Redesigning a minibinder for a bacterial Roadblock/LAMTOR2 protein

The surface this binder covers is the exposed edge of a beta sheet, together with a neighboring helix and loop, on a bacterial Roadblock/LAMTOR2 domain-containing protein. The 68-residue minibinder lays its first strand along that edge, pairing backbone to backbone.

Target sequence: MEKIQQILKNLSQELPGYVAGAIVEGEEGLTVVEERKVPDIDVQISAAYSVESLKFQERIVSSLNSSDKPKFILSISNNYLIITQPINNSNFYLHIITNREKSSLGIIIALLSRYEQILNKAISDWVL

Starting binder: MSEQTKEIIREFIDALADDDDEKEELEDFLLSDEGVQLTVTEKGTIIISIDDKIVAIYDVNKGRLRLV

Here is the predicted structure of the unmutated complex.
Amino acid sequence: MEKIQQILKNLSQELPGYVAGAIVEGEEGLTVVEERKVPDIDVQISAAYSVESLKFQERIVSSLNSSDKPKFILSISNNYLIITQPINNSNFYLHIITNREKSSLGIIIALLSRYEQILNKAISDWVL
Amino acid sequence: MSEQTKEIIREFIDALADDDDEKEELEDFLLSDEGVQLTVTEKGTIIISIDDKIVAIYDVNKGRLRLV
């Protein structure tokens, strides 16, 4: 738990435009760990909705190609880019809110790919 | 993610908000909690949704956009 919190805090400091983030368990959509740079943003509610949306997309993707899986969902709002992705081989999801004007999608995708791997290992160690 | 997939996502994002009228229209969706979502898959499919309804599917490998 403390390692996972530290990993998310490191991501919050490395990602330009970071607003808030959460690690969410997929069974009930509950936030396990969160890190807010902007305290007024309710990342827990945003994450719960986004995880449910991603779970719905998993069914659609599987129906199009049974060997395919969602890599991430990008939600585009006026002020935010919001990314939700599964942490592979786990029942957990990474949910990130960034300021649209201060962020770069290419940097977001690259950092989240690297941090997914770090989080995957940390979660595997924690659960076992 | 492949560099091709990243480039296509940038193109979709840029196309969605190219001019001030389109930016304002997208803002109206966000005020209603209706937004544009892109689901990017491991095998290079991009599913485009508005208000949780799929409106288009793009296959990166085939270079085709299909309206739904």
């Amino acid at each position: 738990m403390e390692k996972i919190q530290q990993i998310l805090k490191n991501l919050s400091q490395e990602l330009p435009g970071y607003v808030a983030g959460a690690i969410v368990e997929g069974e009930e959509g509950l936030t396990v760990v969160e890190e807010r740079k902007v305290p007024d943003i309710d990342v827990q509610i945003s994450a719960a909705y986004s995880v449910e949306s991603l779970k719905f997309q998993e069914r659609i993707v599987s129906s199009l190609n049974s060997s395919d899986k969602p890599k991430f969902i990008l939600s585009i709002s006026n002020n935010y880019l919001i990314i939700t992705q599964p942490i592979n081989n786990s029942n957990f999801y990474l949910h990130i809110i960034t300021n649209r004007e201060k962020s770069s999608l290419g940097i977001i995708i690259a950092l989240l790919s690297r941090y997914e791997q770090i989080l995957n290992k940390a979660i595997s160690d924690w659960v076992l | 993610m492949s560099e091709q997939t990243k480039e296509i996502i940038r193109e979709f994002i840029d196309a969605l908000a190219d001019d001030d009228d389109e930016k304002e229209e997208l803002e109206d969706f966000l005020l209603s909690d209706e937004g544009v979502q892109l689901t990017v898959t491991e095998k290079g499919t991009i599913i485009i949704s508005i208000d949780d309804k799929i409106v288009a599917i793009y296959d990166v490998n085939k270079g085709r956009l299909r309206l739904v």

All structures and outcomes here are computed predictions, with nothing measured at the bench. Each step mutates the best design so far, and residues belong to the binder unless marked as the target's.

1. What comes of E to K at position 3, G to E at position 35 and Q to I at position 37? E3 has no stable partner, G35 grazes target I76, and Q37 hydrogen-bonds to target S53 while resting on target I73. Result: predicted affinity is about level, so the starting design stays. The binder shifts, E35 bonds to target S75, and I37 only brushes the sheet edge.

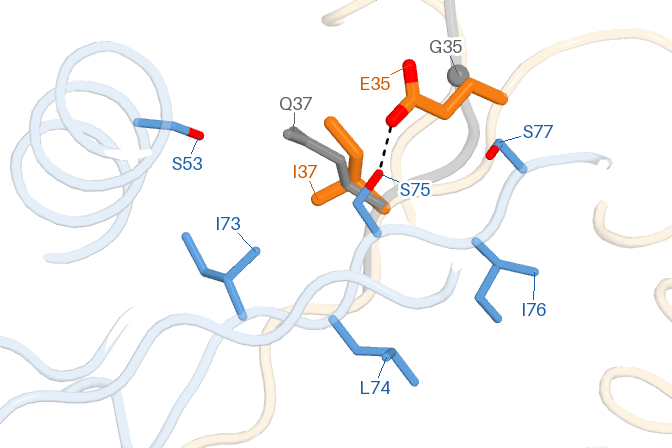
Q to I at position 37 and G to E at position 35 near target S53, I73 and S75, with old side chains gray, new ones orange and target residues blue. In every panel, a dashed line is a polar contact in that particular model; a bond that most other predictions lack is treated as absent in the text.

2. What about S to R at position 2, E to K at position 3 and V to P at position 40? S2 and E3 make no lasting contact, while V40 pairs with the backbone of target K71 and F72. Result: computed binding goes up, and all three carry forward. In a shifted pose, R2 hydrogen-bonds to target N78, K3 bonds to target R100 and S103, and I8 settles against target I76, L81 and R100. These gains may outweigh the bond to target F72 that proline, lacking an amide hydrogen, gives up.

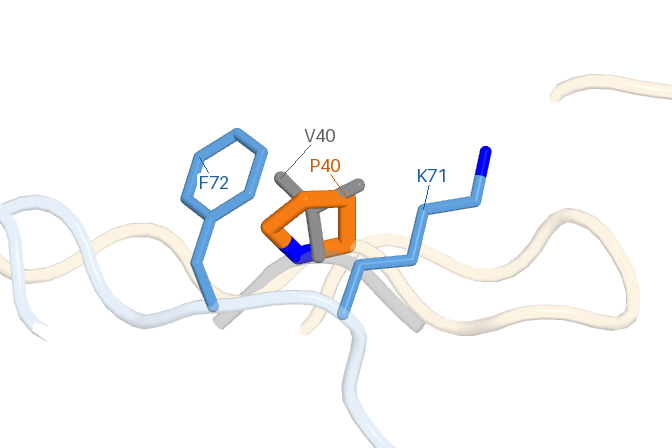
V to P at position 40 beside target K71 and F72.

3. How do Q to E at position 4, T to D at position 39 and K to R at position 43 fare? Q4 skims target R100, T39 lies against target Q57 and P70, and K43 holds target S67 and D68. Result: the variant ranks far worse. It cannot be placed reliably, though burying a charge at position 39 is a plausible cost.

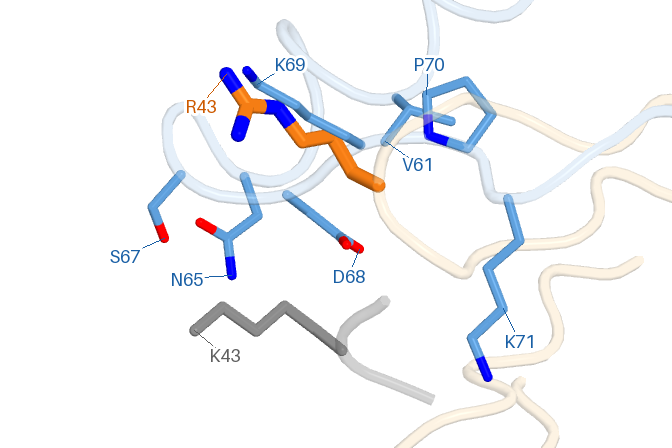
K to R at position 43, overlaid on the earlier pose near target S67 and D68.

4. What follows from T to I at position 5, T to Y at position 41 and D to A at position 52? T5 grazes target I76 and R100, T41 nestles among target V61, D68 and P70, and D52 hydrogen-bonds to target Y49 and S53. Result: predicted affinity falls sharply. The pose becomes uncertain. Tyrosine may be too large for threonine's niche, but its effect is not isolated.

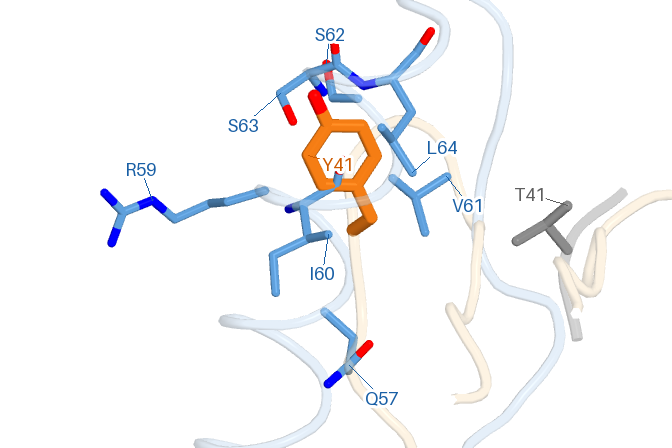
T to Y at position 41, overlaid on the earlier pose near target I60, V61 and L64.

5. Does E to K at position 42 matter? E42 bonds through its backbone to target D68 and K69. Result: the variant underperforms badly in silico. No dependable pose emerges, so contacts cannot explain the drop.

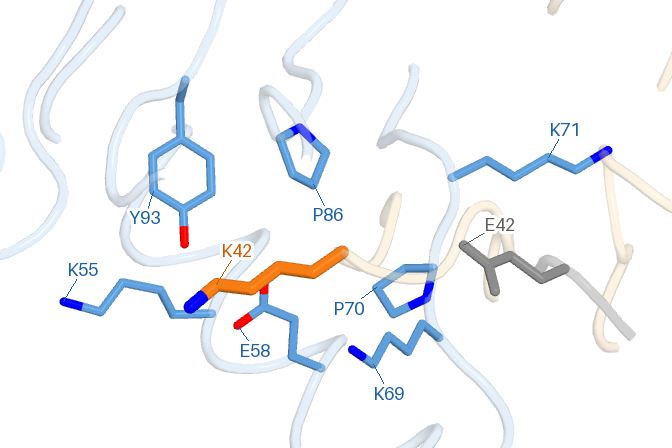
E to K at position 42, overlaid on the earlier pose near target K69 and K71.

6. What happens with I to T at position 8, E to H at position 42 and I to M at position 47? I8 sits against target I76, L81 and R100, E42 holds target D68 and K69, and I47 touches target V61. Result: computed binding goes down steeply. The binder's placement is unresolved. One possible cause is that small, polar threonine covers the hydrophobic patch poorly.

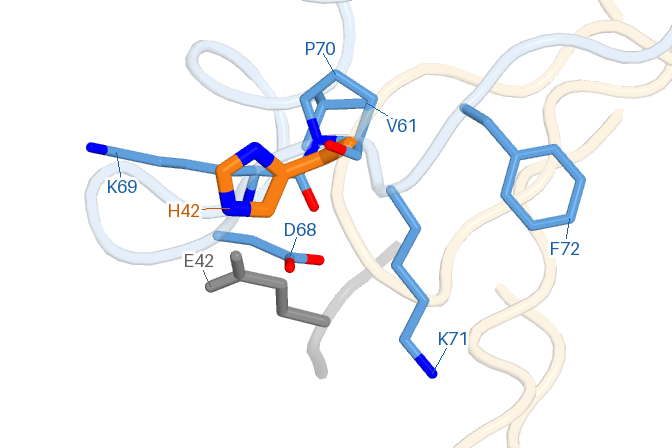
E to H at position 42, overlaid on the earlier pose near target D68, K69 and K71.

7. What does Q to I at position 37 do alone? In the first strand, Q37 now rests on target I73 and S75. Result: predicted affinity rises, giving a new best design so far. I37 meets target Q57 and I73, and R2 gains a salt bridge to target E101. Branched, hydrophobic isoleucine probably suits this strand, although step 1 shows no net gain from it in a different setting.

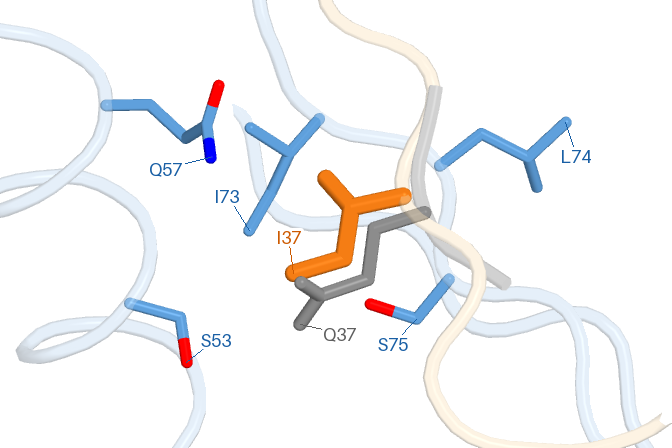
Q to I at position 37 near target Q57, I73 and S75.

8. How about L to Y at position 16, P to V at position 40 and I to L at position 47? L16 touches target I109, P40 meets target K71 and F72, and I47 leans on target V61 and L64. Result: this combination ranks far worse. V40 restores a backbone bond and Y16 reaches target F72 and I109, but F12 loses both partners and L47 loosens. Tyrosine may be crowding its helix neighbor aside.

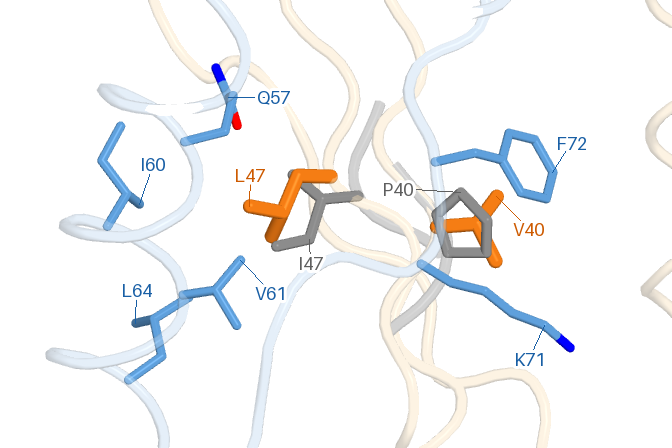
P to V at position 40 and I to L at position 47, with target V61, L64, K71 and F72.

9. What if P to V at position 40 comes with F to L at position 12 and G to E at position 35? P40 still meets target K71 and F72, F12 spans target F72, L74, L105 and I109, and G35 grazes target I76. Result: the variant outperforms in silico, and all three are kept. V40 regains its bond to target F72, L12 retains target F72 and L105, and E35 rests on target S77. Fuller pairing at position 40 may help, though it is not enough in step 8.

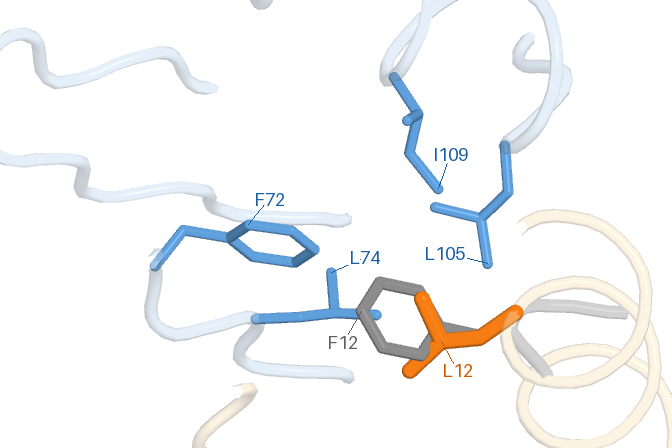
F to L at position 12 among target F72, L74, L105 and I109.

10. What is the effect of D to G at position 52? This loop residue now has no regular partner on the target. Result: computed binding is essentially unchanged, and D52 stays. Glycine makes no steady contact either, which probably explains the tie.

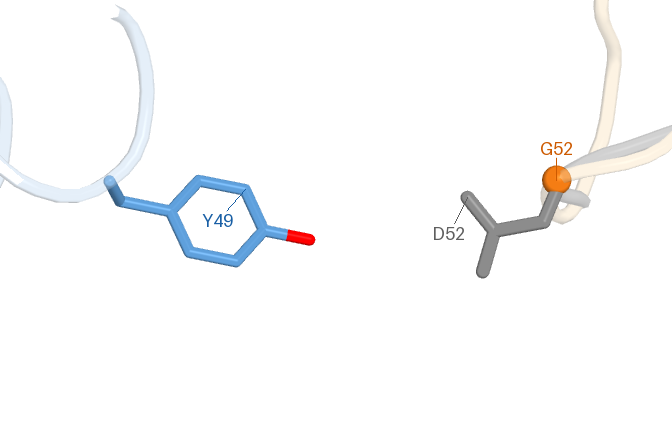
D to G at position 52, with target Y49.

11. How does E to Q at position 42 compare? E42 bonds through its backbone to target D68 and K69 and lies against target K69 and K71. Result: it ranks about the same and is not adopted. Glutamine keeps all these contacts, suggesting that the negative charge is dispensable here.

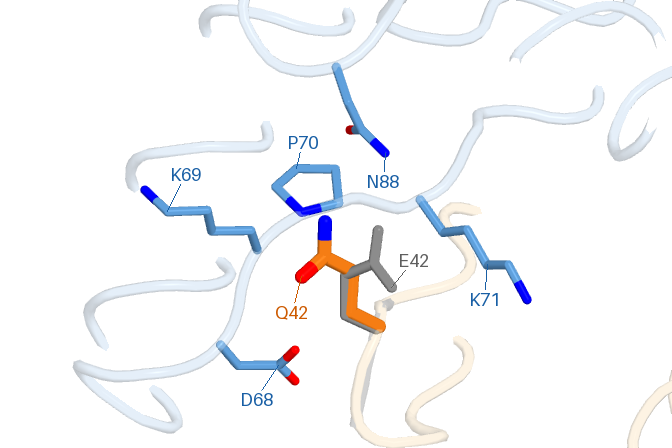
E to Q at position 42 beside target D68, K69 and K71.

12. What do A to V at position 15, L to Y at position 16 and I to L at position 54 bring? A15 skims target G106 and I109, L16 now has no stable contact, and I54 touches target I60. Result: predicted affinity falls. V15 reaches target I109, but Y16 only brushes the surface and L54 lets go of target I60. That loss, or tyrosine's bulk again, could be responsible.

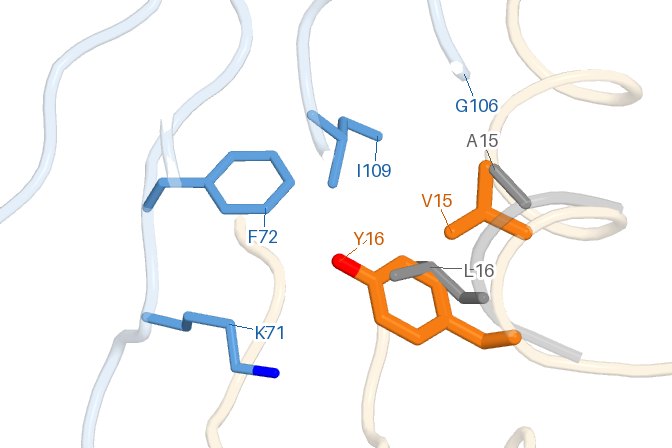
A to V at position 15 and L to Y at position 16 near target F72, G106 and I109.

13. How does E to K at position 42 behave in the present design? E42 still contacts target D68, K69 and K71. Result: computed binding holds steady, and E42 remains. Lysine preserves those contacts and adds a hydrogen bond to target N88. The contrast with step 5 suggests that its effect depends on the rest of the binder.

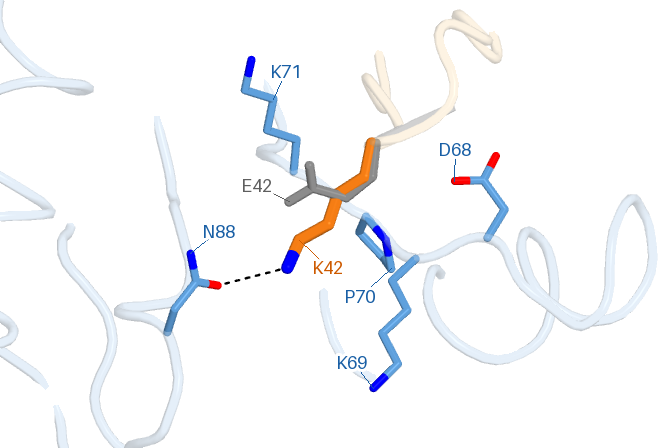
E to K at position 42, with target D68, K69, K71 and N88.

14. What about T to Y at position 5, I to M at position 8 and K to N at position 43? T5 touches target I76 and hydrogen-bonds to target R100, I8 covers target I76, L81 and R100, and K43 holds target S67 and D68. Result: the variant underperforms heavily in silico. Y5 leans on target R100 and N43 keeps target D68, but M8 leaves its patch and R2 loses target N78. The first helix seems to be unseated.

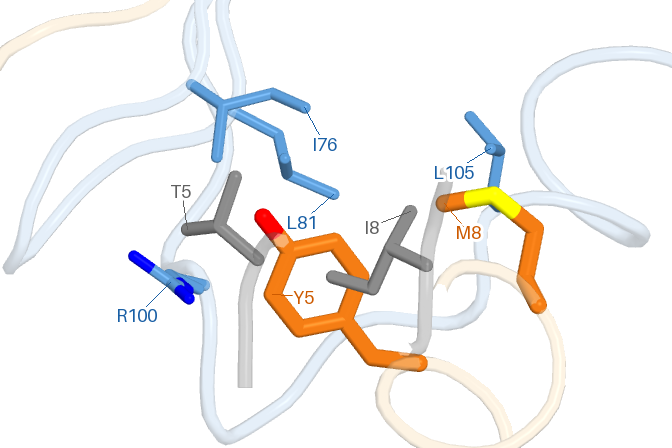
T to Y at position 5 and I to M at position 8 near target I76, L81 and R100, with the old binder overlaid on the new pose.

15. And T to E at position 5 alone? T5 links the first helix to target I76 and R100. Result: predicted affinity falls a long way. E5 still touches target I76 but forms no bond to target R100 despite their opposite charges, and R2 loses its bond to the backbone of target N78. Threonine's short reach and hydroxyl probably fit better.

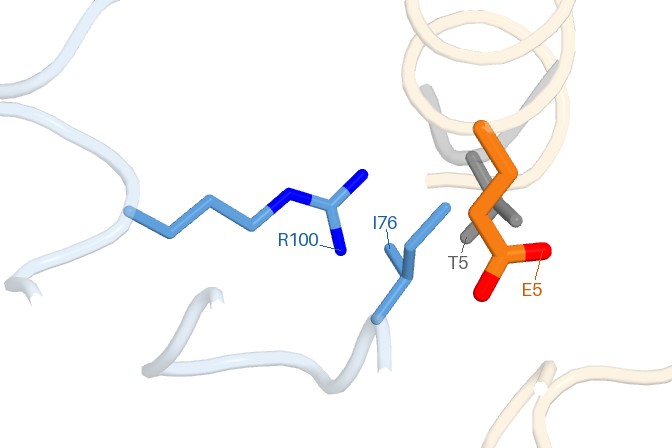
T to E at position 5 beside target I76 and R100.

16. Where do L to I at position 30, N to D at position 61 and R to K at position 66 lead? None of the original residues steadily touches the target. Result: the ranking barely moves, and none is kept. The replacements also stay off the interface, the likely reason they are tolerated.

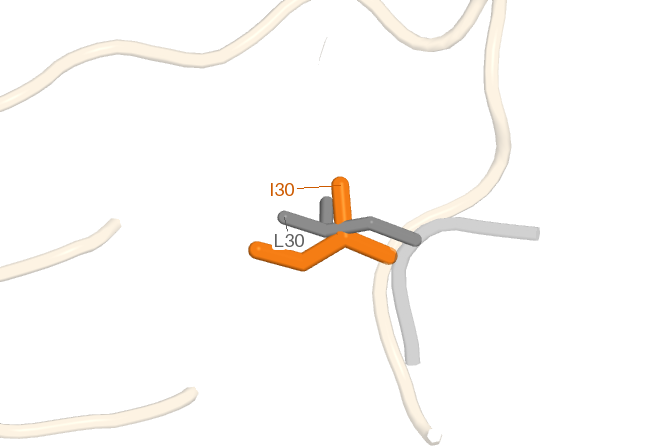
L to I at position 30, with no target residue near enough to draw.

17. What does E to P at position 42 do? E42 ties the loop after the first strand to target D68 and K69 through its backbone. Result: computed binding goes down sharply. P42 touches target K71, but both hydrogen bonds vanish, as does K43's bond to target D68. Proline's rigid ring and missing amide hydrogen probably disrupt a loop geometry that glutamine and lysine can preserve.

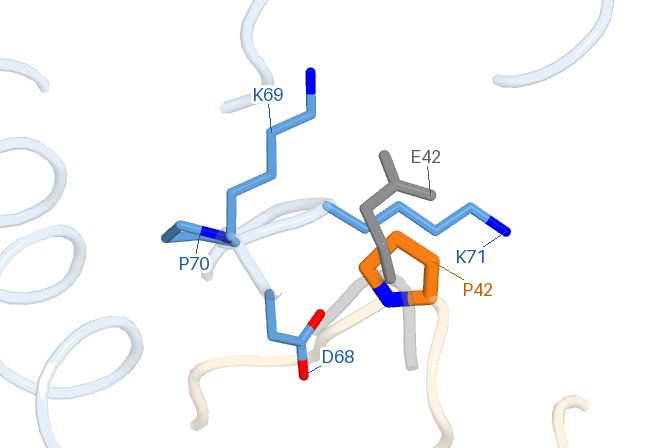
E to P at position 42 beside target D68, K69 and K71.

18. How do E to D at position 11, L to M at position 12 and V to G at position 36 fare? E11 touches target L105, L12 meets target F72 and L105, and V36 pairs with target I76. Result: the design ranks far worse. G36 keeps its backbone bond, but D11 and M12 disengage, and R2 and K3 each lose a hydrogen bond. A looser first helix is a likely cause, though no single mutation can be blamed.

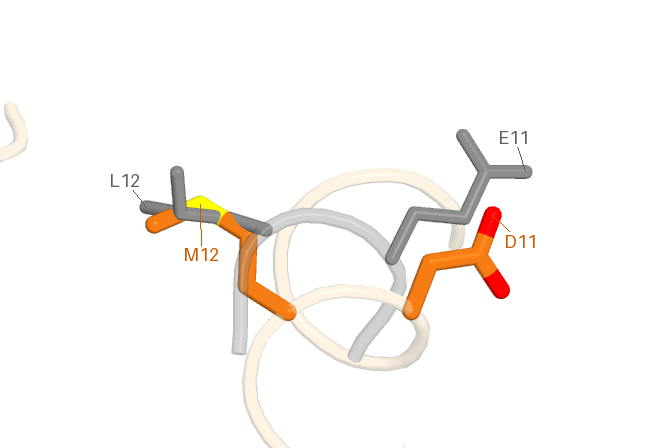
E to D at position 11 and L to M at position 12, with the old binder overlaid on the new pose.

The best design overall comes from step 9, and its predicted binding is far better than the start's. It carries R2, K3, L12, E35 and I37, with position 40 back at valine.

Final binder: MRKQTKEIIRELIDALADDDDEKEELEDFLLSDEEVILTVTEKGTIIISIDDKIVAIYDVNKGRLRLV

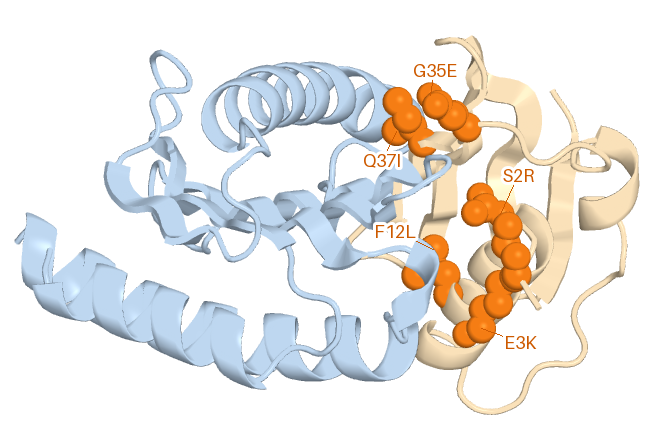
The final complex, with the target pale blue, the binder pale orange and side chains that differ from the start as orange spheres.

The predictions favor a binder that extends the target's sheet, with V36, L38 and V40 pairing along target K71 to I76. Small, polar T39 and T41 hydrogen-bond to target Q57 and D68, while I47 and I54 offer hydrophobic surfaces to target L64 and I60. Isoleucine is favored at position 37 when tested alone, although it has no steady contact in the final complex. At position 42 the backbone bonds appear to matter most, with glutamate the most dependable choice.

They also favor a second grip from the N-terminus and first helix: arginine at position 2 for target N78 and E101, threonine at 5 for target R100, and branched hydrophobic residues at 8 and 12 for target I76, L81, F72 and L105. The clearest things to avoid are glutamate at 5 and proline at 42. Tyrosine at 16 or 41, aspartate at 39 and replacements for I8 also look unfavorable, though these appear only alongside other mutations.